How does a small protein hold on to a surface crowded with arginines? Their positive charges invite acidic partners, their long side chains offer something to pack against, and any exposed backbone between them needs hydrogen bonds. That was the problem posed by this site on the RNA 2',3'-cyclic phosphodiesterase from Sporomusaceae.

The target sequence: MRLFIGIELPEQIIAELHSLQNLLRKKVRRGRFPSKHNLHLTLQFLGETSENRIEDIIRLLQTVAKVNSPFKLSFNAHLGSFGHKNPVRVVWVGVKGEMEVLLQLQTSIVGRMQELGFPAETRGYHPHVTLARDVDFIDKDFLLDQEEGEFDIGQLSCFNIDHFCLLSSNVEQGKRIYNIVETFKLIDTDTK

The starting design, a 63-residue minibinder: MITVAFEIEGDTYVYVLPEEEVRKPLLLLIYNRDEGKHFLVKSFINKETGEPDAIYRQVEVNQ

Computed backbone of the complex, before any changes:
């Protein structure tokens, strides 16, 4: 199974990000846009994983959930990118808000997954939501000139994070589908 | 120049093409580097709707 650990986005946020994808489509000579149903915030990619390991993964992720509190996020005002120019490999929006809580959660997940033999990423964690891939912008300086252009991310809503998921990435009936394997509810530390 | 969009395996592929190329049947070879897949796309005008449409299939690219 191809597994990752991530945060589901609320439907209102998905709708806002999909509207942003539609605006971005007007700025590209070419690009590949994931389905709105696949928009998510990744915490850790696990990769191809044998099914007999899932029970141990779930057990350790439950321990992470018990010691991490719910938190709030919002989005950065500007788009970012990964990869080379022409095409830009990934165009994304970054998150802001209770970043210390998000980073503590992510660090805890990575640490527990290392106990099972999943390597920690040596590069820093850059939380983001991917909007498009393999993008050639009509204006090659579009990302550099965001503040000067008419492209406005707009006022994307804040949202609450009260759980995270273990997900599998599958191709079903010719479509990339993310299935929830297990949901892990975050615990308000004030309730103890 | 006009923007065309078509769905392949859940993703929306967007291209800006000359209008004269879109009015004729068009054949595109598309590569998805994340999946390692090639798709052959045939674009056409749907006779019933008058709107652009497309069909596609996965292909192997041989040396």
């Amino acid at each position: 199974m191809r597994l990752f650990i991530g945060i589901e986005l609320p439907e209102q946020i998905i709708a806002e990000l999909h509207s942003l994808q539609n605006l971005l489509r007007k700025k590209v000579r070419r690009g590949r846009f994931p389905s709105k149903h696949n928009l998510h915030l990744t915490l850790q990619f696990l990769g191809e994983t044998s099914e007999n390991r899932i029970e141990d993964i779930i057990r350790l992720l439950q321990t992470v959930a018990k010691v991490n509190s719910p938190f709030k996020l919002s989005f950065n005002a500007h788009l970012g990118s990964f990869g080379h120019k022409n095409p830009v490999r990934v165009v994304w929006v970054g998150v802001k808000g209770e970043m210390e809580v998000l980073l503590q959660l992510q660090t805890s997940i990575v640490g527990r997954m290392q106990e099972l033999g999943f390597p920690a990423e040596t590069r820093g964690y850059h939380p983001h939501v991917t909007l498009a891939r393999d993008v050639d912008f009509i204006d090659k300086d579009f990302l550099l000139d965001q503040e000067e252009g008419e492209f406005d991310i707009g006022q994307l809503s804040c949202f609450n994070i009260d759980h995270f998921c273990l997900l599998s990435s599958n191709v079903e009936q010719g479509k990339r589908i993310y299935n929830i394997v297990e949901t892990f509810k975050l615990i308000d530390t004030d309730t103890k | 120049m006009i923007t065309v969009a078509f769905e392949i395996e859940g993703d929306t592929y967007v291209y800006v093409l000359p209008e004269e190329e879109v009015r004729k049947p068009l054949l595109l070879l598309i590569y998805n580097r994340d999946e390692g897949k090639h798709f052959l796309v045939k674009s056409f005008i749907n006779k019933e709707t008058g709107e652009p449409d497309a069909i596609y299939r996965q292909v192997e690219v041989n040396q």

Every structure and outcome here was computed, and none was measured. In the starting model, the binder's second strand paired with the target's backbone at Arg29, Gly31 and Phe33, while two binder loops reached toward neighboring arginines. Each mutant was made from the best design so far, the incumbent, and compared with it.

## Mutant 1: R33K and E35D

Binder Arg33 rested against target Arg89 and Asp134, and binder Glu35 formed a salt bridge with target Arg176. Both substitutions conserved charge. By the score, the mutant was inferior, and it had no reliable docked structure. Lysine would have remained positive beside Arg89, while the shorter aspartate may have struggled to reach Arg176.

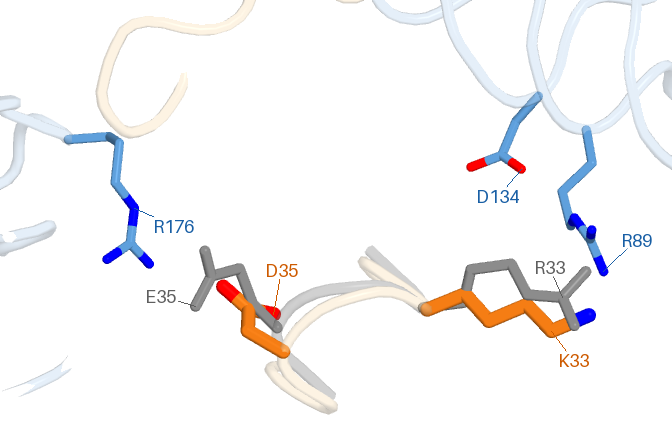
R33K and E35D near target Arg89, Asp134 and Arg176, with old side chains gray, new ones orange and target residues blue. Throughout, dashed lines are the polar contacts of just the one model drawn; the text follows the consensus of the predictions, so the two can differ.

## Mutant 2: V14F and V16N

These binder valines sat on the pairing strand, Val14 against target Arg25, Val28 and Phe33, and Val16 against target Arg29. The pair proved far inferior. No convincing complex emerged. Phenylalanine may have been too bulky, and asparagine is both more polar than valine and less suited to strands.

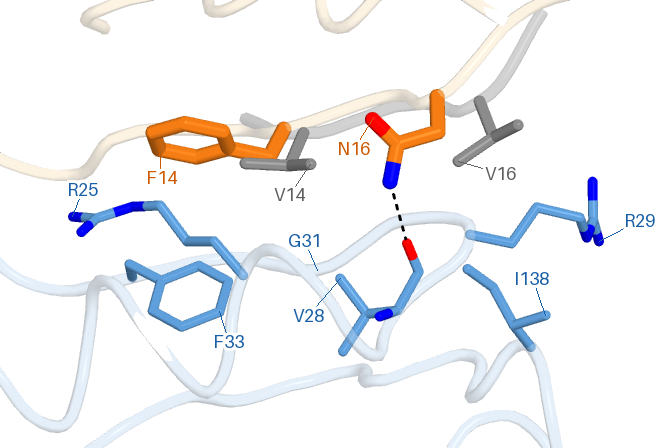
V14F and V16N with target Arg25, Val28, Arg29, Gly31, Phe33 and Ile138.

## Mutant 3: E9P and Y15R

Binder Glu9 touched target Gly174 and made a backbone hydrogen bond with target Arg176; binder Tyr15 lay against target Arg30. The score placed this mutant far below the incumbent, and its position on the target became uncertain. Proline restricts the backbone and cannot donate a hydrogen bond, and the new arginine may have been repelled by Arg30.

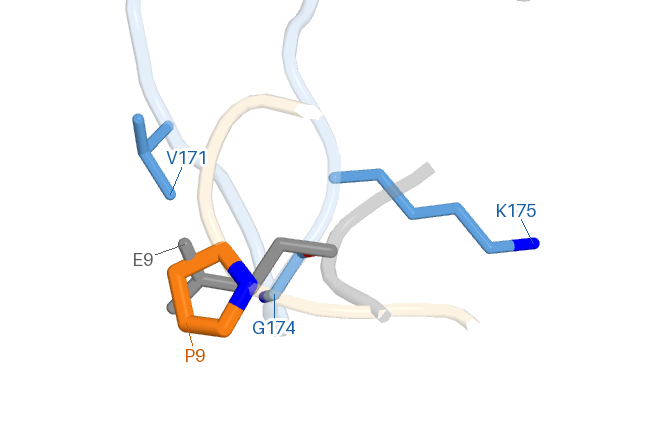
E9P beside target Val171, Gly174 and Lys175.

## Mutant 4: Y15I and D34N

Here the binder exchanged Tyr15, the partner of target Arg30, along with Asp34, which formed salt bridges with target Arg32 and Arg133. The result was inferior, with no dependable binding geometry. Neutralizing Asp34 would ease repulsion from nearby target Asp134, but losing the salt bridges, or the tyrosine ring, probably cost more.

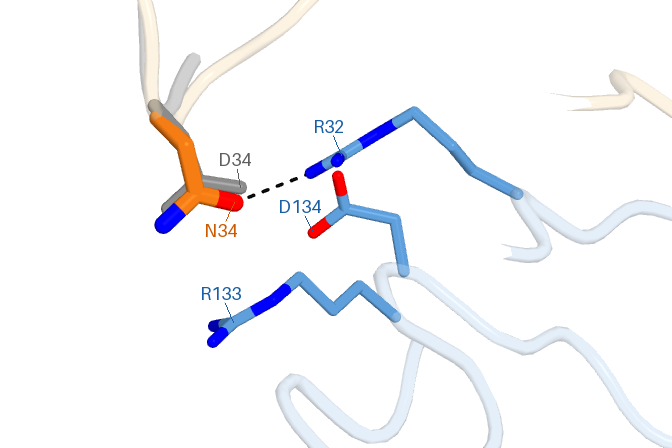
D34N among target Arg32, Arg133 and Asp134.

## Mutant 5: E9H and Y13D

Binder Glu9 lay by target Gly174 and Arg176, and binder Tyr13 leaned on target Arg32. This combination was inferior by a wide margin and could not be placed with confidence. Although aspartate complements arginine's charge, it offers little packing surface and favors strands poorly. The histidine could equally have been responsible.

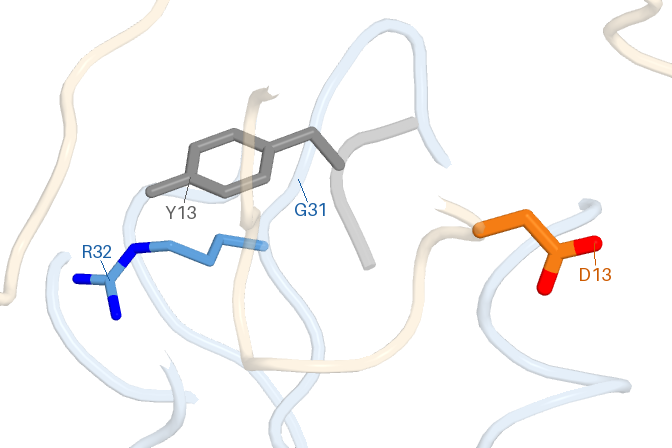
Y13D, laid onto the earlier design's pose, beside target Gly31 and Arg32.

## Mutant 6: G10S and R33P

Binder Gly10 only grazed target Ser35, Gly174 and Lys175, while binder Arg33 pressed against target Arg89 and Asp134. By the score, this mutant was far superior, and it became the incumbent.

Ser10 made a backbone hydrogen bond with target Ser35, and it both packed against target Arg176 and hydrogen-bonded to that residue's backbone. Pro33 kept the Asp134 contact without setting a positive charge beside Arg89. Binder Glu9 shifted its packing from target Gly174 to Val171, although binder Lys37 came close to the like-charged Arg176. New hydrogen bonds, less repulsion at Arg89 and stiffer loops could all have helped; neither substitution was tested alone.

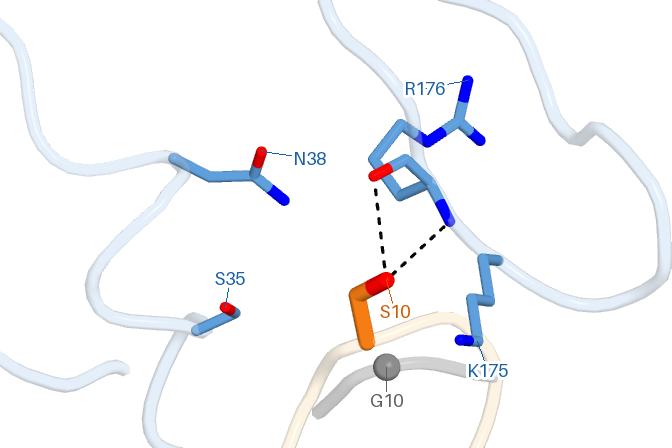
G10S with target Ser35, Asn38, Lys175 and Arg176.

## Mutant 7: E9Q and V14H

In the new incumbent, binder Glu9 touched target Val171 and bonded through its backbone to target Gly174. Binder Val14 nestled against target Arg25 and Phe33. Changing both gave a far inferior score and no trustworthy complex. Like phenylalanine earlier, histidine may have crowded the valine's space, while glutamine removed a negative charge from a positive neighborhood.

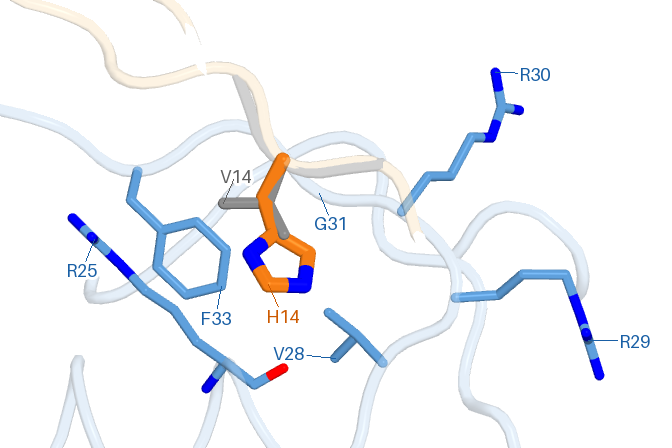
V14H amid target Arg25, Val28, Gly31 and Phe33.

## Mutant 8: S10A and E35K

Binder Ser10 linked target Ser35 and Arg176, and binder Glu35 now had salt bridges with target Arg2 and Arg176. The mutant came out greatly inferior, and the prediction settled on no clear arrangement. Alanine lacks serine's hydrogen-bonding hydroxyl, and lysine would face two arginines, so either substitution offered a plausible cause.

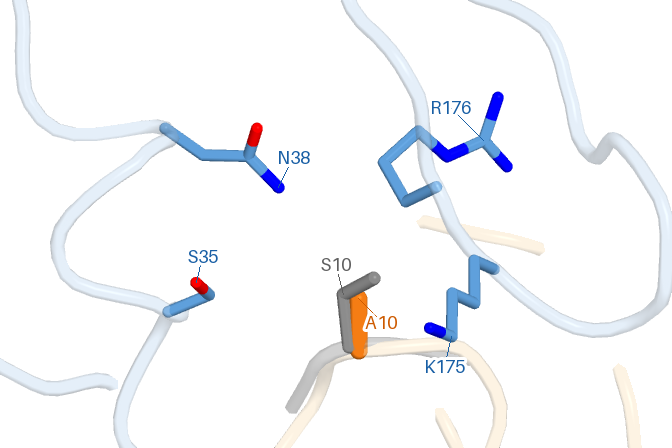
S10A, laid onto the earlier design's pose, near target Ser35, Asn38, Lys175 and Arg176.

## Mutant 9: E9R and E35Q

Two binder glutamates were replaced: Glu9, beside target Val171 and Gly174, and Glu35, paired with target Arg2 and Arg176. The score judged the outcome far inferior. Docking was again uncertain, perhaps because removing two negative charges and adding a positive one suited this basic surface poorly.

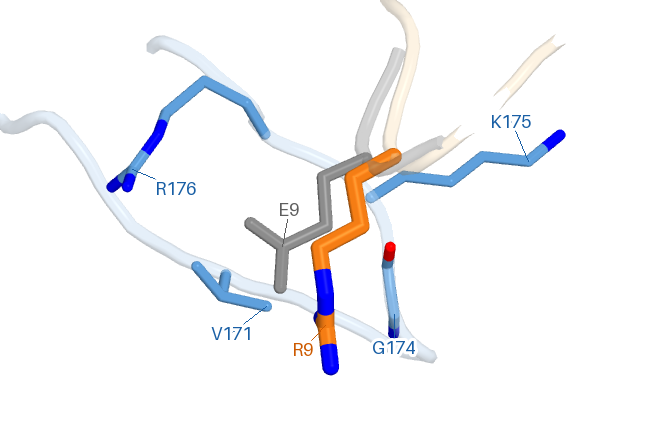
E9R beside target Val171, Gly174, Lys175 and Arg176.

## Mutant 10: E9D and S10M

These substitutions fell side by side, where binder Glu9 met target Val171 and Gly174 and binder Ser10 met target Ser35 and Arg176. The mutant was far inferior by the score.

This time the contacts could be read. Asp9 touched Gly174 but lost the backbone bond and the Val171 contact. Met10 kept the backbone bond to Ser35 and packed against target Ser35, Lys175 and Ile177, but let go of Arg176. Binder Glu35 also lost its salt bridge with target Arg2. Apparently the extra packing did not repay the missing polar interactions.

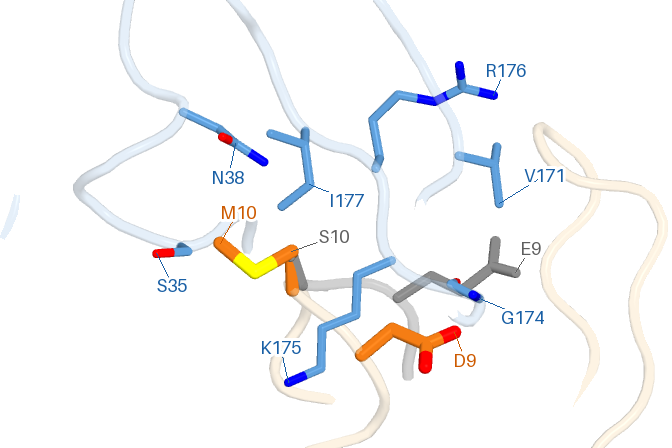
S10M and E9D with target Ser35, Val171, Gly174, Lys175, Arg176 and Ile177.

## Mutant 11: D11N and E35R

Binder Asp11 packed against target Arg32 and formed a salt bridge with it, while binder Glu35 engaged target Arg2 and Arg176. Replacing them left the design much inferior, without a credible docked model. Neutralizing one acid and reversing the other probably traded attraction for repulsion.

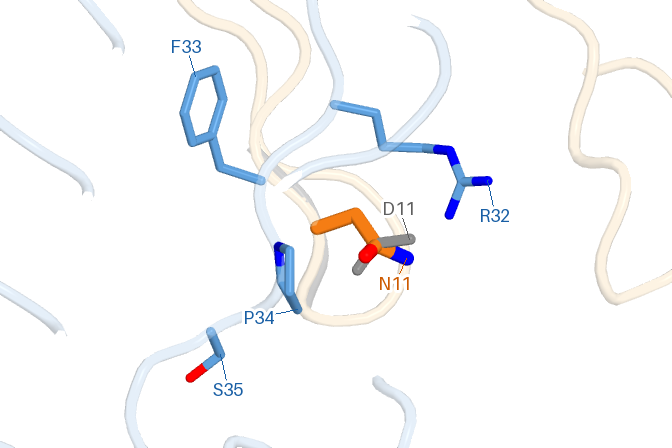
D11N near target Arg32, Phe33, Pro34 and Ser35.

## Mutant 12: S10M and D11E

Methionine again replaced binder Ser10, the link to target Ser35 and Arg176, while glutamate lengthened binder Asp11, the partner of target Arg32. Against the incumbent, this was far inferior. No reliable structure was available to explain why. Charge was conserved, so side-chain size or the missing hydroxyl were likelier causes.

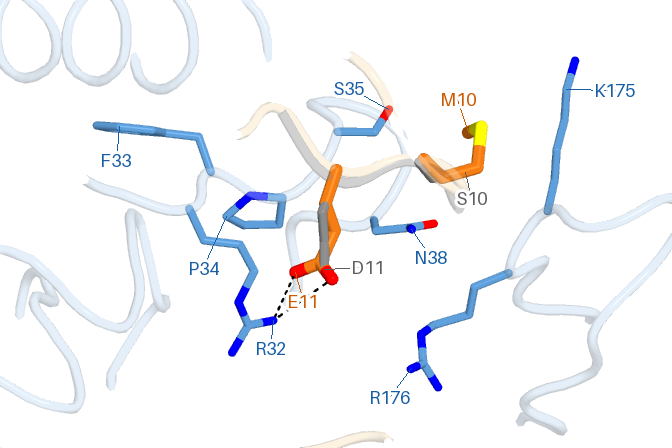
S10M and D11E with target Arg32, Ser35, Lys175 and Arg176.

## Mutant 13: V16L and I55T

Binder Val16 packed against target Arg29 and paired with its backbone; binder Ile55 had no lasting target contact. The score rated this mutant superior, and both substitutions were carried forward.

Leu16 preserved the Arg29 interactions and also reached target Ile138. Elsewhere, binder Thr12 gained packing against target Arg25, and binder Glu9 against target Gly174. Thr55 stayed clear of the target. Leucine's longer hydrophobic reach was a plausible explanation, though its effect was not isolated.

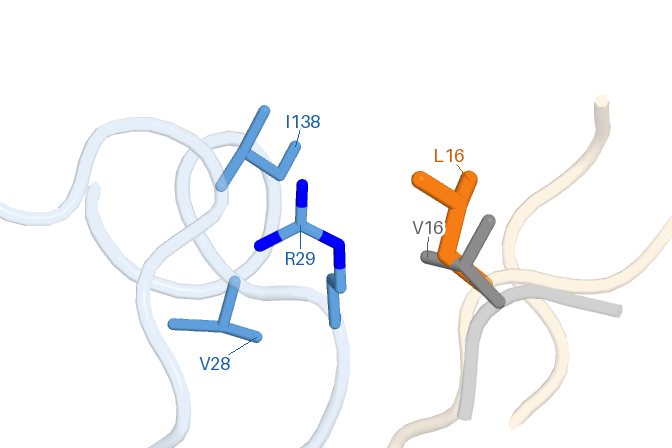
V16L with target Val28, Arg29 and Ile138.

## Mutant 14: P25G and Y56H

Binder Pro25 sat in a loop with no persistent target contact, and binder Tyr56 merely brushed target Gly174. Superior by the score, this mutant took over as the incumbent.

Neither new residue made a steady contact. Instead, binder Glu7 gained a salt bridge with target Lys175, while binder Glu9 stopped packing against Gly174. A small adjustment of the binder may have helped, but contacts at the substituted positions did not explain the gain.

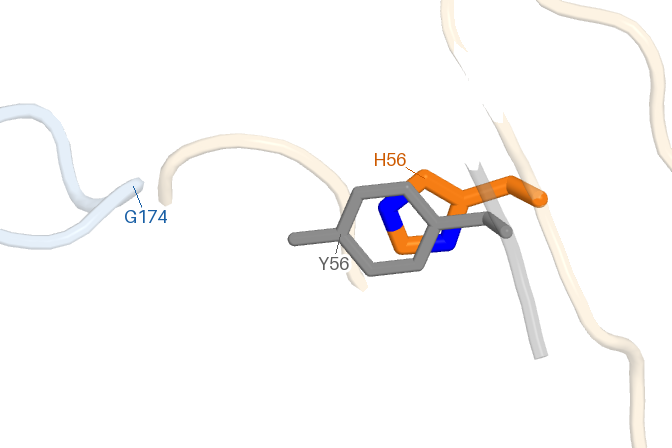
Y56H near target Gly174.

## Mutant 15: S10I and P33N

Binder Ser10 bonded to target Ser35 and Arg176, and binder Pro33 rested on target Asp134. With both replaced, the design was far inferior and lost its well-defined placement. Isoleucine brought bulk and no hydroxyl, while asparagine may have loosened a loop that proline had restrained.

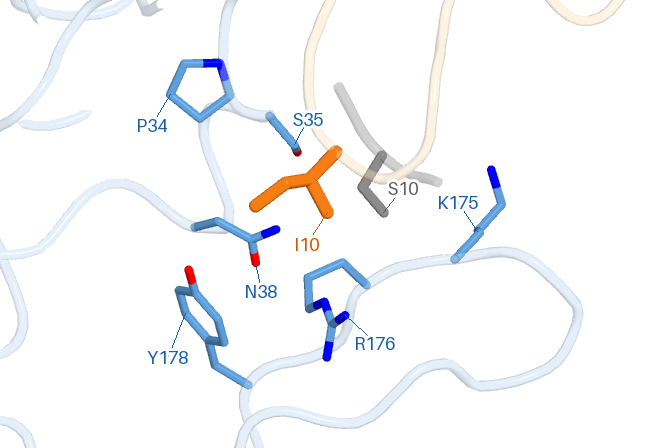
S10I, laid onto the earlier design's pose, near target Ser35, Asn38, Lys175 and Arg176.

## What the predictions favored

The best design was mutant 14, carrying G10S, V16L, P25G, R33P, I55T and Y56H. It was far superior to the start by the score, and its interface was predicted with confidence.

Its sequence: MITVAFEIESDTYVYLLPEEEVRKGLLLLIYNPDEGKHFLVKSFINKETGEPDATHRQVEVNQ

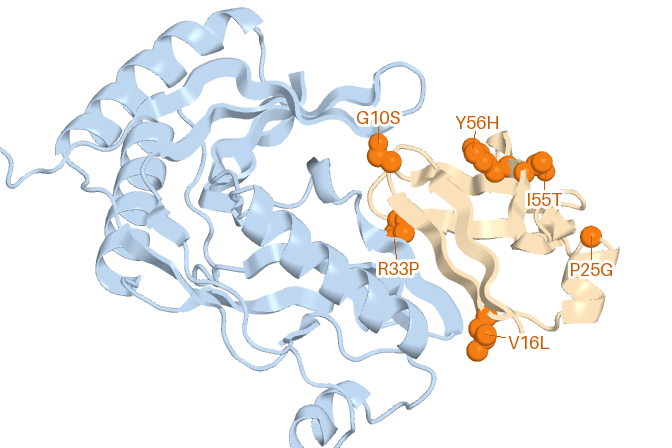
The whole final complex, with the target pale blue, the binder pale orange and side chains that differ from the start as orange spheres.

Because substitutions came in pairs, each single-position preference remained an inference. The predictions favored a binder strand whose Thr12, Val14 and Leu16 paired with the backbone of target Phe33, Gly31 and Arg29. That strand did best with compact valine at 14, leucine at 16 reaching target Ile138, and tyrosines at 13 and 15 against target Arg32 and Arg30.

Around the strand, they favored acids facing the target's positive charges: binder Glu7 at Lys175, Asp11 at Arg32, Asp34 at Arg32 and Arg133, and Glu35 at Arg2 and Arg176. In the binder's loops, they preferred glutamate at 9, a small hydrogen-bonding serine at 10 and an uncharged proline at 33. The changes to avoid, by these predictions, were rings at binder position 14, nonpolar replacements for Ser10, and neutralizing, reversing or resizing the acids that faced this arginine-rich surface.